Side-chain substitutions in a nanobody against YoeB

The target was endoribonuclease YoeB from Selenomonas.

Target sequence: MKVDNIVFTPESKSDLEYWRSIQAWKTMDRIKALIQDTVQNGYGGIGKPEPLKEKRFQGSWSKRINKEHRLIFRIRNNTLEIVSCRTHYGR

Starting nanobody, numbered sequentially: QVQLVESGGGSVQAGGSLRLSCAASGSIFSINAMGWFRQAPGKEREGVAALPTALDFTYYANSVKGRFTVSLDNAKNTVYLQMNSLKPEDTALYYCAAAYLWRVGGFLARDVNYWGQGTQVTVSA

Backbone model:
Amino acid sequence: MKVDNIVFTPESKSDLEYWRSIQAWKTMDRIKALIQDTVQNGYGGIGKPEPLKEKRFQGSWSKRINKEHRLIFRIRNNTLEIVSCRTHYGR
Amino acid sequence: QVQLVESGGGSVQAGGSLRLSCAASGSIFSINAMGWFRQAPGKEREGVAALPTALDFTYYANSVKGRFTVSLDNAKNTVYLQMNSLKPEDTALYYCAAAYLWRVGGFLARDVNYWGQGTQVTVSA
């Protein structure tokens, strides 16, 4: 319900380093806006929030960064976990 | 094991500026927040400024907003505190801090997992 803490998984940190390395500042700003909105609105809000069906993402939701990429996150025990913020094809 | 090493402290006249640095080393991949605390003589250690290590969401204590800027150089694993328009009330021992979780809207001593040894900042009238 309420978000008190934020944590980033190793995958999401790697995704952010990728965006930073190619100077994708608009993408970084969008990710930041989605996270700020999620702190306020949880599974609602901007970015067309949708629950994910895949087993490895059980309990996770997505919000759209752009046409190609999504922010994948979950909220547990008042902690927002940022799981991924770059779509990884061929994993 | 995370080690934090501060530098950049010193003496300055009121209105002056200082920049503190804190280099992190060791098992830093689990750290999600870094920032600064300060402790004046006879007072409890208080959070000054912090940000998560992945993005530049910033937290500032009300007493330093608009004067201090916290930032992180991800390539060097170094957090900085740029302190402008310094006041005698800013005189304190400044500690670098690292935490496993980033707290929304605050940076509390009880959340800190690793501390630096501290660097003294003295602001004369």
């Amino acid at each position: 319900m309420k978000v008190d803490n934020i944590v980033f998984t190793p995958e999401s940190k790697s995704d952010l380093e990728y965006w930073r390395s190619i100077q994708a500042w608009k993408t970084m700003d969008r990710i930041k806006a989605l996270i700020q909105d999620t702190v306020q609105n949880g599974y609602g809000g901007i970015g067309k929030p949708e629950p994910l069906k895949e087993k490895r993402f059980q309990g996770s939701w997505s919000k759209r960064i752009n046409k190609e990429h999504r922010l994948i996150f979950r909220i547990r025990n008042n902690t927002l976990e940022i799981v991924s913020c770059r779509t990884h094809y061929g994993r | 094991q995370v080690q934090l090493v501060e530098s950049g402290g010193g003496s300055v006249q009121a209105g002056g500026s200082l920049r503190l640095s804190c280099a992190a080393s060791g098992s830093i991949f689990s750290i999600n927040a870094m920032g600064w605390f300060r402790q004046a003589p006879g007072k409890e250690r208080e959070g000054v400024a912090a940000l998560p290590t992945a993005l530049d969401f910033t937290y500032y204590a009300n007493s330093v907003k608009g004067r201090f800027t916290v930032s992180l150089d991800n390539a060097k694993n170094t957090v900085y505190l740029q302190m402008n328009s310094l006041k005698p009330e800013d005189t304190a021992l400044y500690y670098c801090a690292a935490a496993y979780l980033w707290r929304v809207g605050g940076f509390l001593a009880r959340d800190v997992n690793y501390w630096g040894q501290g660097t003294q900042v003295t602001v004369s009238a």

All structures and binding effects described here were computed, and none was measured.

1. The nanobody substitutions A54->I and L55->I, both in CDR2, had a strongly negative predicted effect relative to the starting design. Originally, A54 lay against target F8 and made a backbone hydrogen bond to target R20, while L55 touched target F8 and L16. The variant could not be placed reliably on the target. Two adjacent beta-branched side chains may have fitted poorly, but no contacts were available to confirm this.

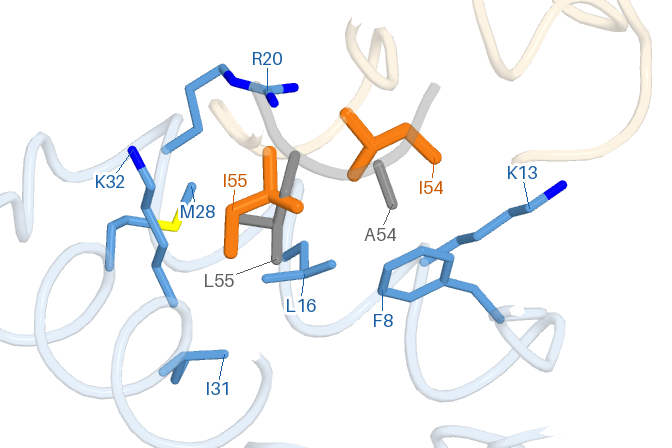
A54->I and L55->I are shown near target F8, L16 and R20, with old side chains gray, new ones orange and target residues blue. The close-ups each come from a single predicted structure, whose polar contacts are dashed; the discussion ignores those that don't recur across predictions.

2. Combining A54->S with L101->V in CDR3 gave a better predicted binder than the starting design. Serine kept alanine's contacts with target F8 and R20, and valine, like leucine, rested against target N5 and V7. These unchanged contacts did not explain the gain or assign it to either substitution. Both were carried forward in the best design so far.

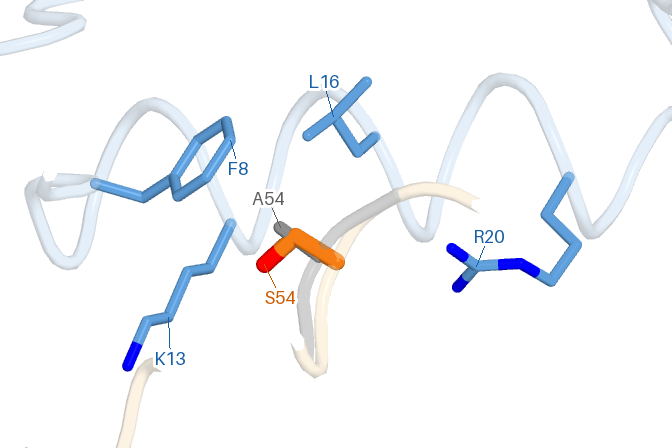
A54->S is shown with target F8, K13, L16 and R20.

3. With N32->D in CDR1 and the reversion V101->L, predicted affinity decreased sharply. Aspartate kept the hydrogen bond to the backbone of target F8 and replaced a hydrogen bond to target K13 with a salt bridge, but lost contact with target V7. Leucine touched target V7 but no longer N5. Elsewhere, binder F29 gained contact with target P10 and K13, binder D56 gained a backbone hydrogen bond to target K32, and binder I31 lost one to target K13. Despite its new salt bridge, the variant was set aside.

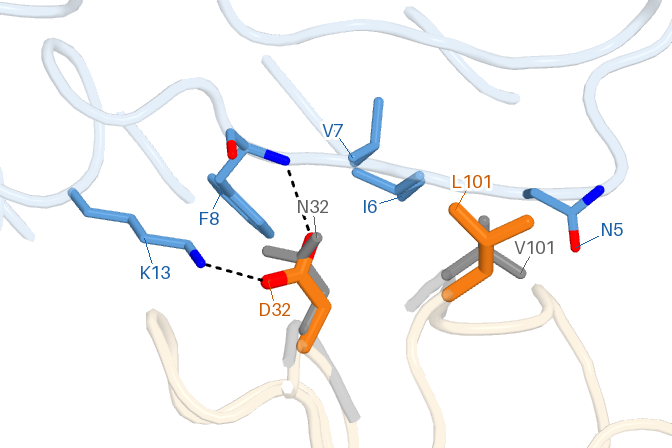
N32->D and V101->L appear beside target N5, V7, F8 and K13.

4. Pairing N32->D with P52->A in CDR2 was predicted to be beneficial. D32 again formed the salt bridge with target K13, with the same changes at binder F29, I31 and D56. P52 had only grazed target F8, and alanine made no lasting contact, so any benefit from it was probably indirect, perhaps through a less constrained loop. The best design so far now carried D32, A52, S54 and V101.

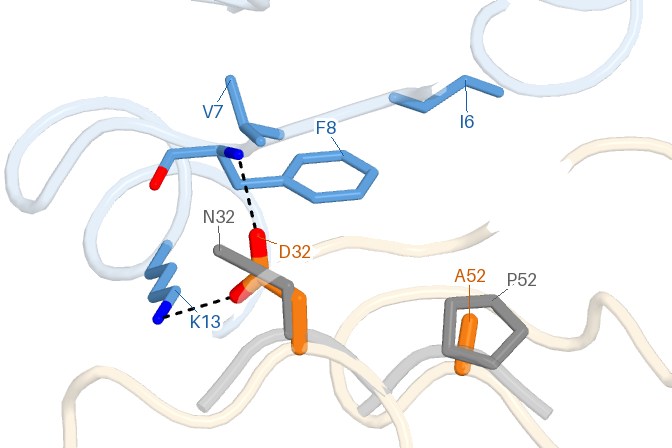
N32->D and P52->A appear with target I6, V7, F8 and K13.

5. A variant with S54->L and the CDR3 substitution R103->S was predicted to bind worse than the best design so far. Leucine added contacts with target K13 and L16, and serine hydrogen-bonded to target N5, which arginine had only brushed. However, binder D32 lost its bond to the backbone of target F8, and binder F29 left target P10. The larger residue at 54 may have disturbed CDR1.

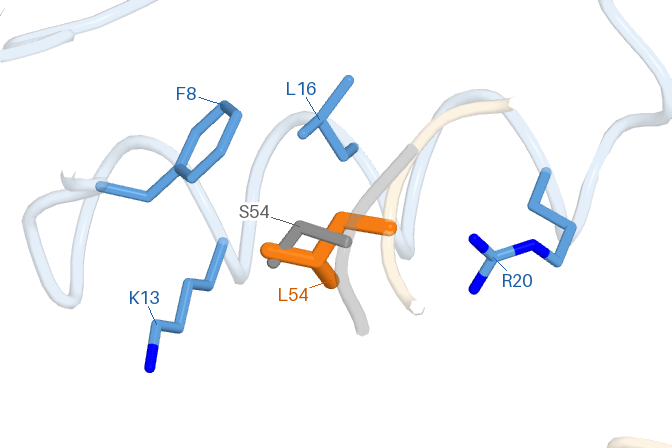
S54->L is drawn among target F8, K13, L16 and R20.

6. Together, F29->H in CDR1 and V104->F in CDR3 were predicted to be strongly deleterious. Histidine retained the backbone hydrogen bond to target K13 but lost phenylalanine's packing against target P10 and K13. F104 kept the main-chain bond to target D4 and still touched target I6 and V39, but no longer nestled against D4. Either lost nonpolar contact at 29 or excess bulk at 104 could have been responsible.

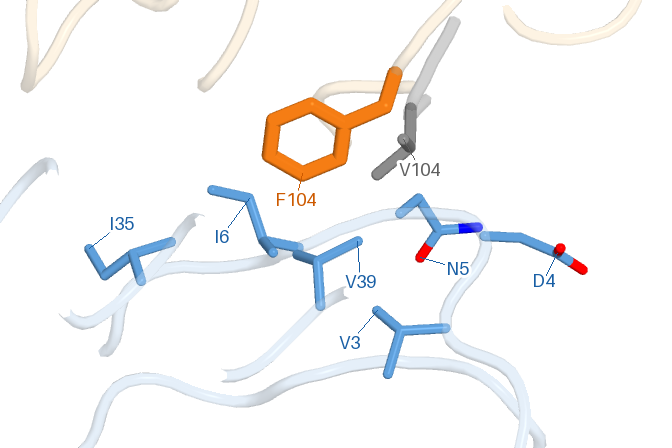
V104->F is shown beside target D4, I6 and V39.

7. The CDR2 substitutions L55->T and F57->Y produced a much poorer predicted binder. Threonine stayed on target F8 but exchanged target L16 for K32. F57 had lain across target K32, I35 and Q36; tyrosine lost Q36 and hydrogen-bonded to the K32 backbone. Between them, binder D56 lost all its interactions with target K32, including a salt bridge. The new polar contacts apparently did not repay these losses.

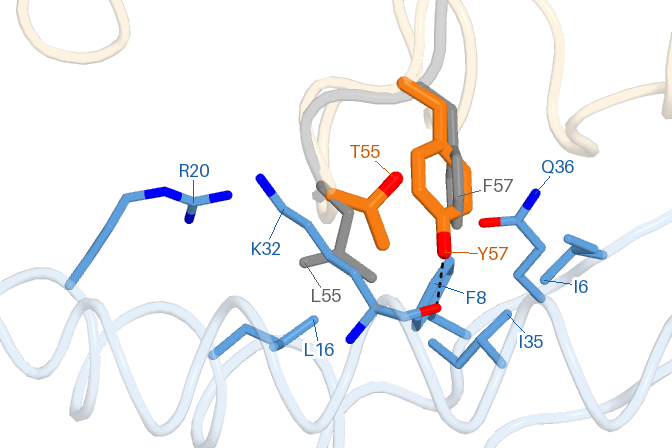
L55->T and F57->Y are drawn with target F8, L16, K32, I35 and Q36.

8. Introducing F57->L with Y100->R in CDR3 was predicted to be neutral. Leucine preserved contact with target K32 and Q36 but not I35, and arginine, like tyrosine, only skimmed target V7. Binder L55 shifted from target L16 to K32. Leucine seemed a tolerable hydrophobic replacement in this pairing, but the best design so far was retained.

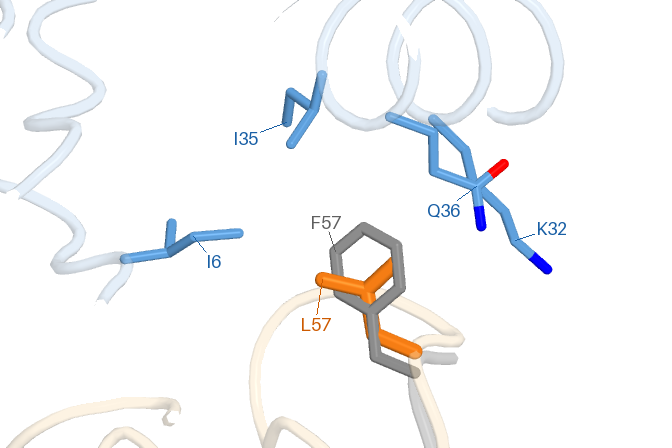
F57->L appears near target I6, K32, I35 and Q36.

9. For S54->V with W102->Q in CDR3, the predicted effect was strongly negative. Glutamine kept tryptophan's main-chain hydrogen bond and contact with target I6, although it offered much less nonpolar surface. Valine added contact with target K13, while binder D32 lost its bond to the target F8 backbone, as in variant 5. That recurrence suggested crowding by larger residues at 54, though removing the indole ring may also have mattered.

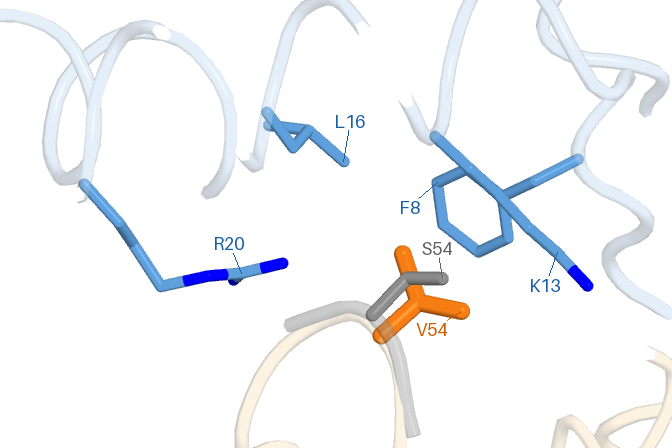
S54->V is shown among target F8, K13, L16 and R20.

10. When F57->L was combined with V104->K, predicted affinity decreased greatly. L57 made the same contacts as in the neutral variant 8, which pointed toward the lysine without isolating it. K104 kept the main-chain bond to target D4, still touched target V39 and bonded to the backbone of target V3, but lost packing against target D4 and I6. A long, charged side chain probably suited this largely nonpolar patch poorly.

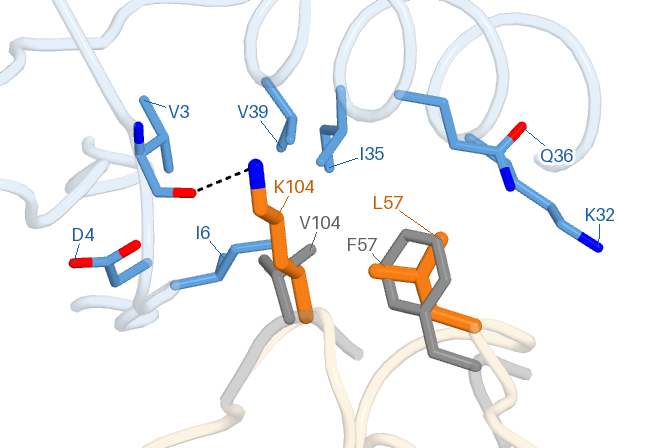
V104->K and F57->L appear with target V3, D4, I6, K32, Q36 and V39.

11. The single substitution L55->A was predicted to be deleterious. Alanine still touched target F8 but no longer reached L16, and binder D56 lost its packing against target K32. Leucine's length appeared useful for spanning the two hydrophobic target residues.

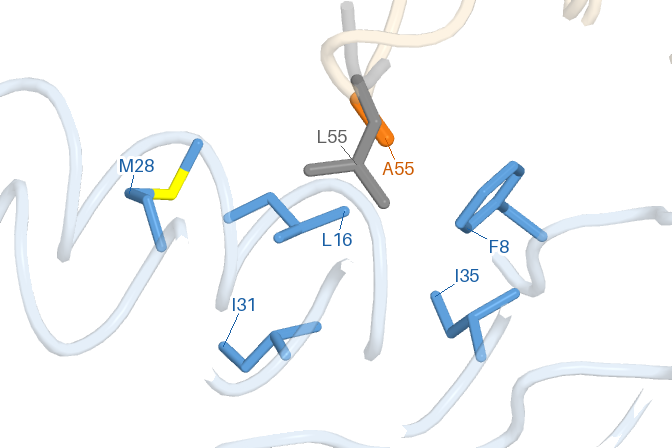
L55->A is drawn near target F8, L16, M28, I31 and I35.

12. The variant bearing D56->Y and F57->T in CDR2 was predicted to bind far worse. Tyrosine lay against target R20, giving up aspartate's salt bridge and backbone hydrogen bond to target K32. Threonine scarcely reached K32 and lost target I35 and Q36. Although binder L55 gained contact with I35, the loop had surrendered much of its hold on this helix, a likely cause of the decline.

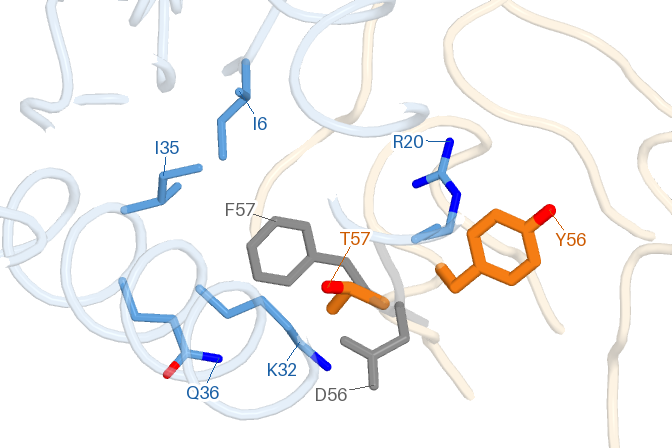
D56->Y and F57->T are shown with target R20, K32, I35 and Q36.

13. With F57->I and Y100->W, the design became a poorer predicted binder. Isoleucine retained only target K32 from phenylalanine's three partners, and binder D56 lost its salt bridge to that lysine. Tryptophan made no persistent contact in place of tyrosine's marginal one with target V7. Comparison with variant 8 suggested that shape mattered at 57 as well as hydrophobicity, although the residue at 100 also differed.

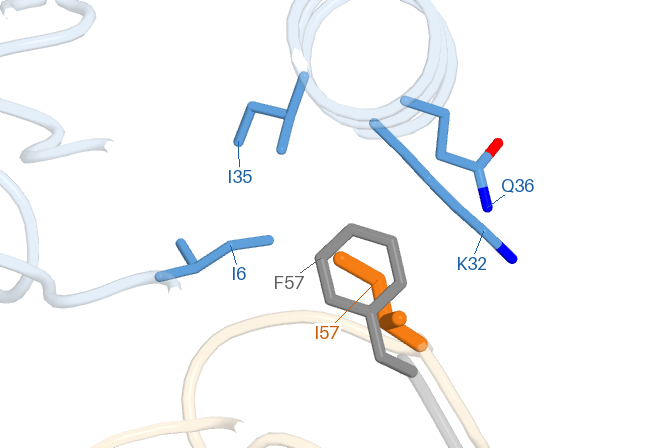
F57->I is drawn beside target I6, K32, I35 and Q36.

14. Making S30->D in CDR1 along with D56->G had a negative predicted effect. Residue 30 remained at the fringe of target K13, and its new charge produced no salt bridge. Glycine preserved the backbone hydrogen bond to target K32 but had no side chain to pack or pair with it. Loss of that charge pair was the likelier explanation.

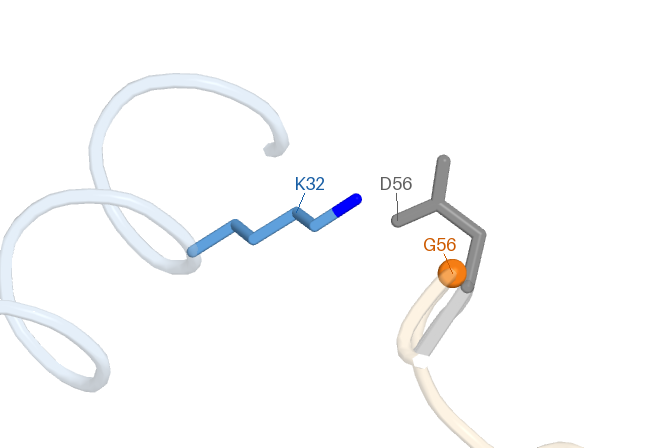
D56->G is shown next to target K32.

15. On its own, F57->Q decreased predicted affinity substantially. Glutamine made only glancing contact with target K32 and Q36 and none with I35. This variant isolated the importance of position 57, where a flexible polar amide apparently could not replace a broad nonpolar ring lying on the helix.

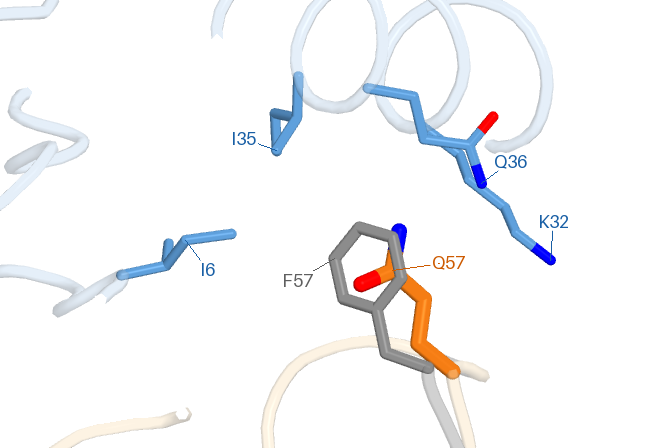
F57->Q appears alongside target I6, K32, I35 and Q36.

16. The reversion V101->L, now made alone, increased predicted affinity. Leucine touched only target N5, whereas valine had touched both N5 and V7, so the contacts did not explain the improvement. This variant became the best design so far. It differed from the much poorer variant 3 only by P52->A, showing that a residue with almost no target contact could strongly influence the prediction.

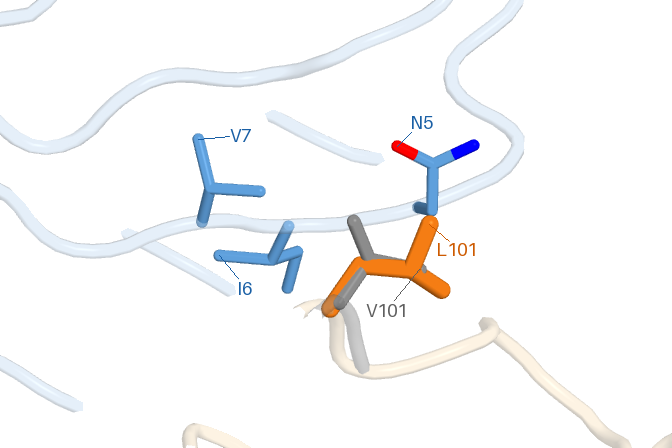
V101->L is shown with target N5, I6 and V7.

17. Applied to that design, L55->K was predicted to be highly deleterious. Leucine had rested against target F8 and L16, whereas the lysine variant yielded no dependable model of the complex. The cost of burying a charge against these hydrophobic residues was a plausible reason, and the substitution was not kept.

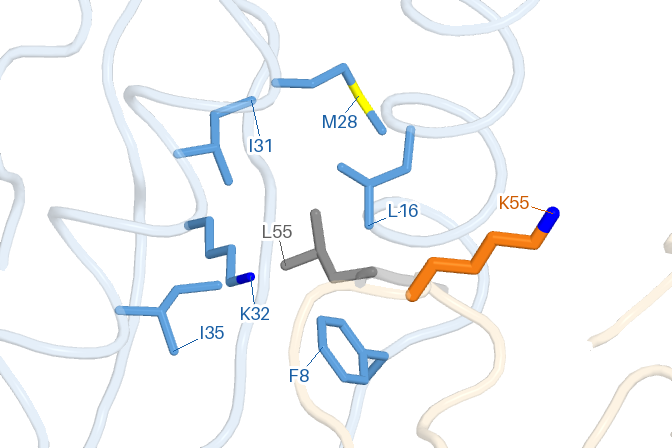
L55->K is laid onto the earlier design's pose, near target F8, L16, M28, I31, K32 and I35.

The best design overall was variant 16, which carried N32->D, P52->A and A54->S and was predicted to bind far better than the starting nanobody.

Final sequence: QVQLVESGGGSVQAGGSLRLSCAASGSIFSIDAMGWFRQAPGKEREGVAALATSLDFTYYANSVKGRFTVSLDNAKNTVYLQMNSLKPEDTALYYCAAAYLWRVGGFLARDVNYWGQGTQVTVSA

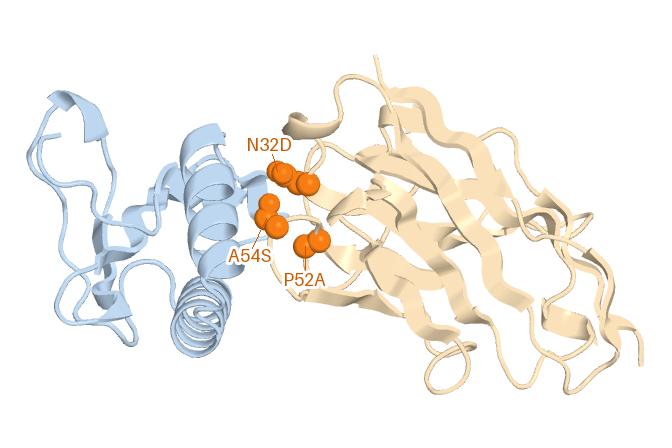
The final complex is shown with the target pale blue, the binder pale orange and the side chains that differ from the start as orange spheres.

Against this target, the predictions favored a CDR2 with two hydrophobic anchors flanking an acid: leucine at 55 against target F8 and L16, aspartate at 56 paired with target K32, and phenylalanine at 57 across target K32, I35 and Q36. Leucine at 57 was tolerated in one pairing. They also favored a small residue at 54 and, when accompanied by alanine at 52, aspartate at 32 facing target K13. The preferred design kept F29 against target P10 and K13, L101 against target N5, and W102 and V104 making main-chain bonds and nonpolar contacts along target D4 to I6, although positions 29, 102 and 104 were varied only in pairs.

The predictions argued against short, beta-branched or polar residues at 55 and 57. Less directly, they disfavored added bulk at 54, removal of the acid at 56, and a large or charged residue at 104. Extra hydrogen bonds generally brought no predicted gain when they came at the expense of these existing contacts.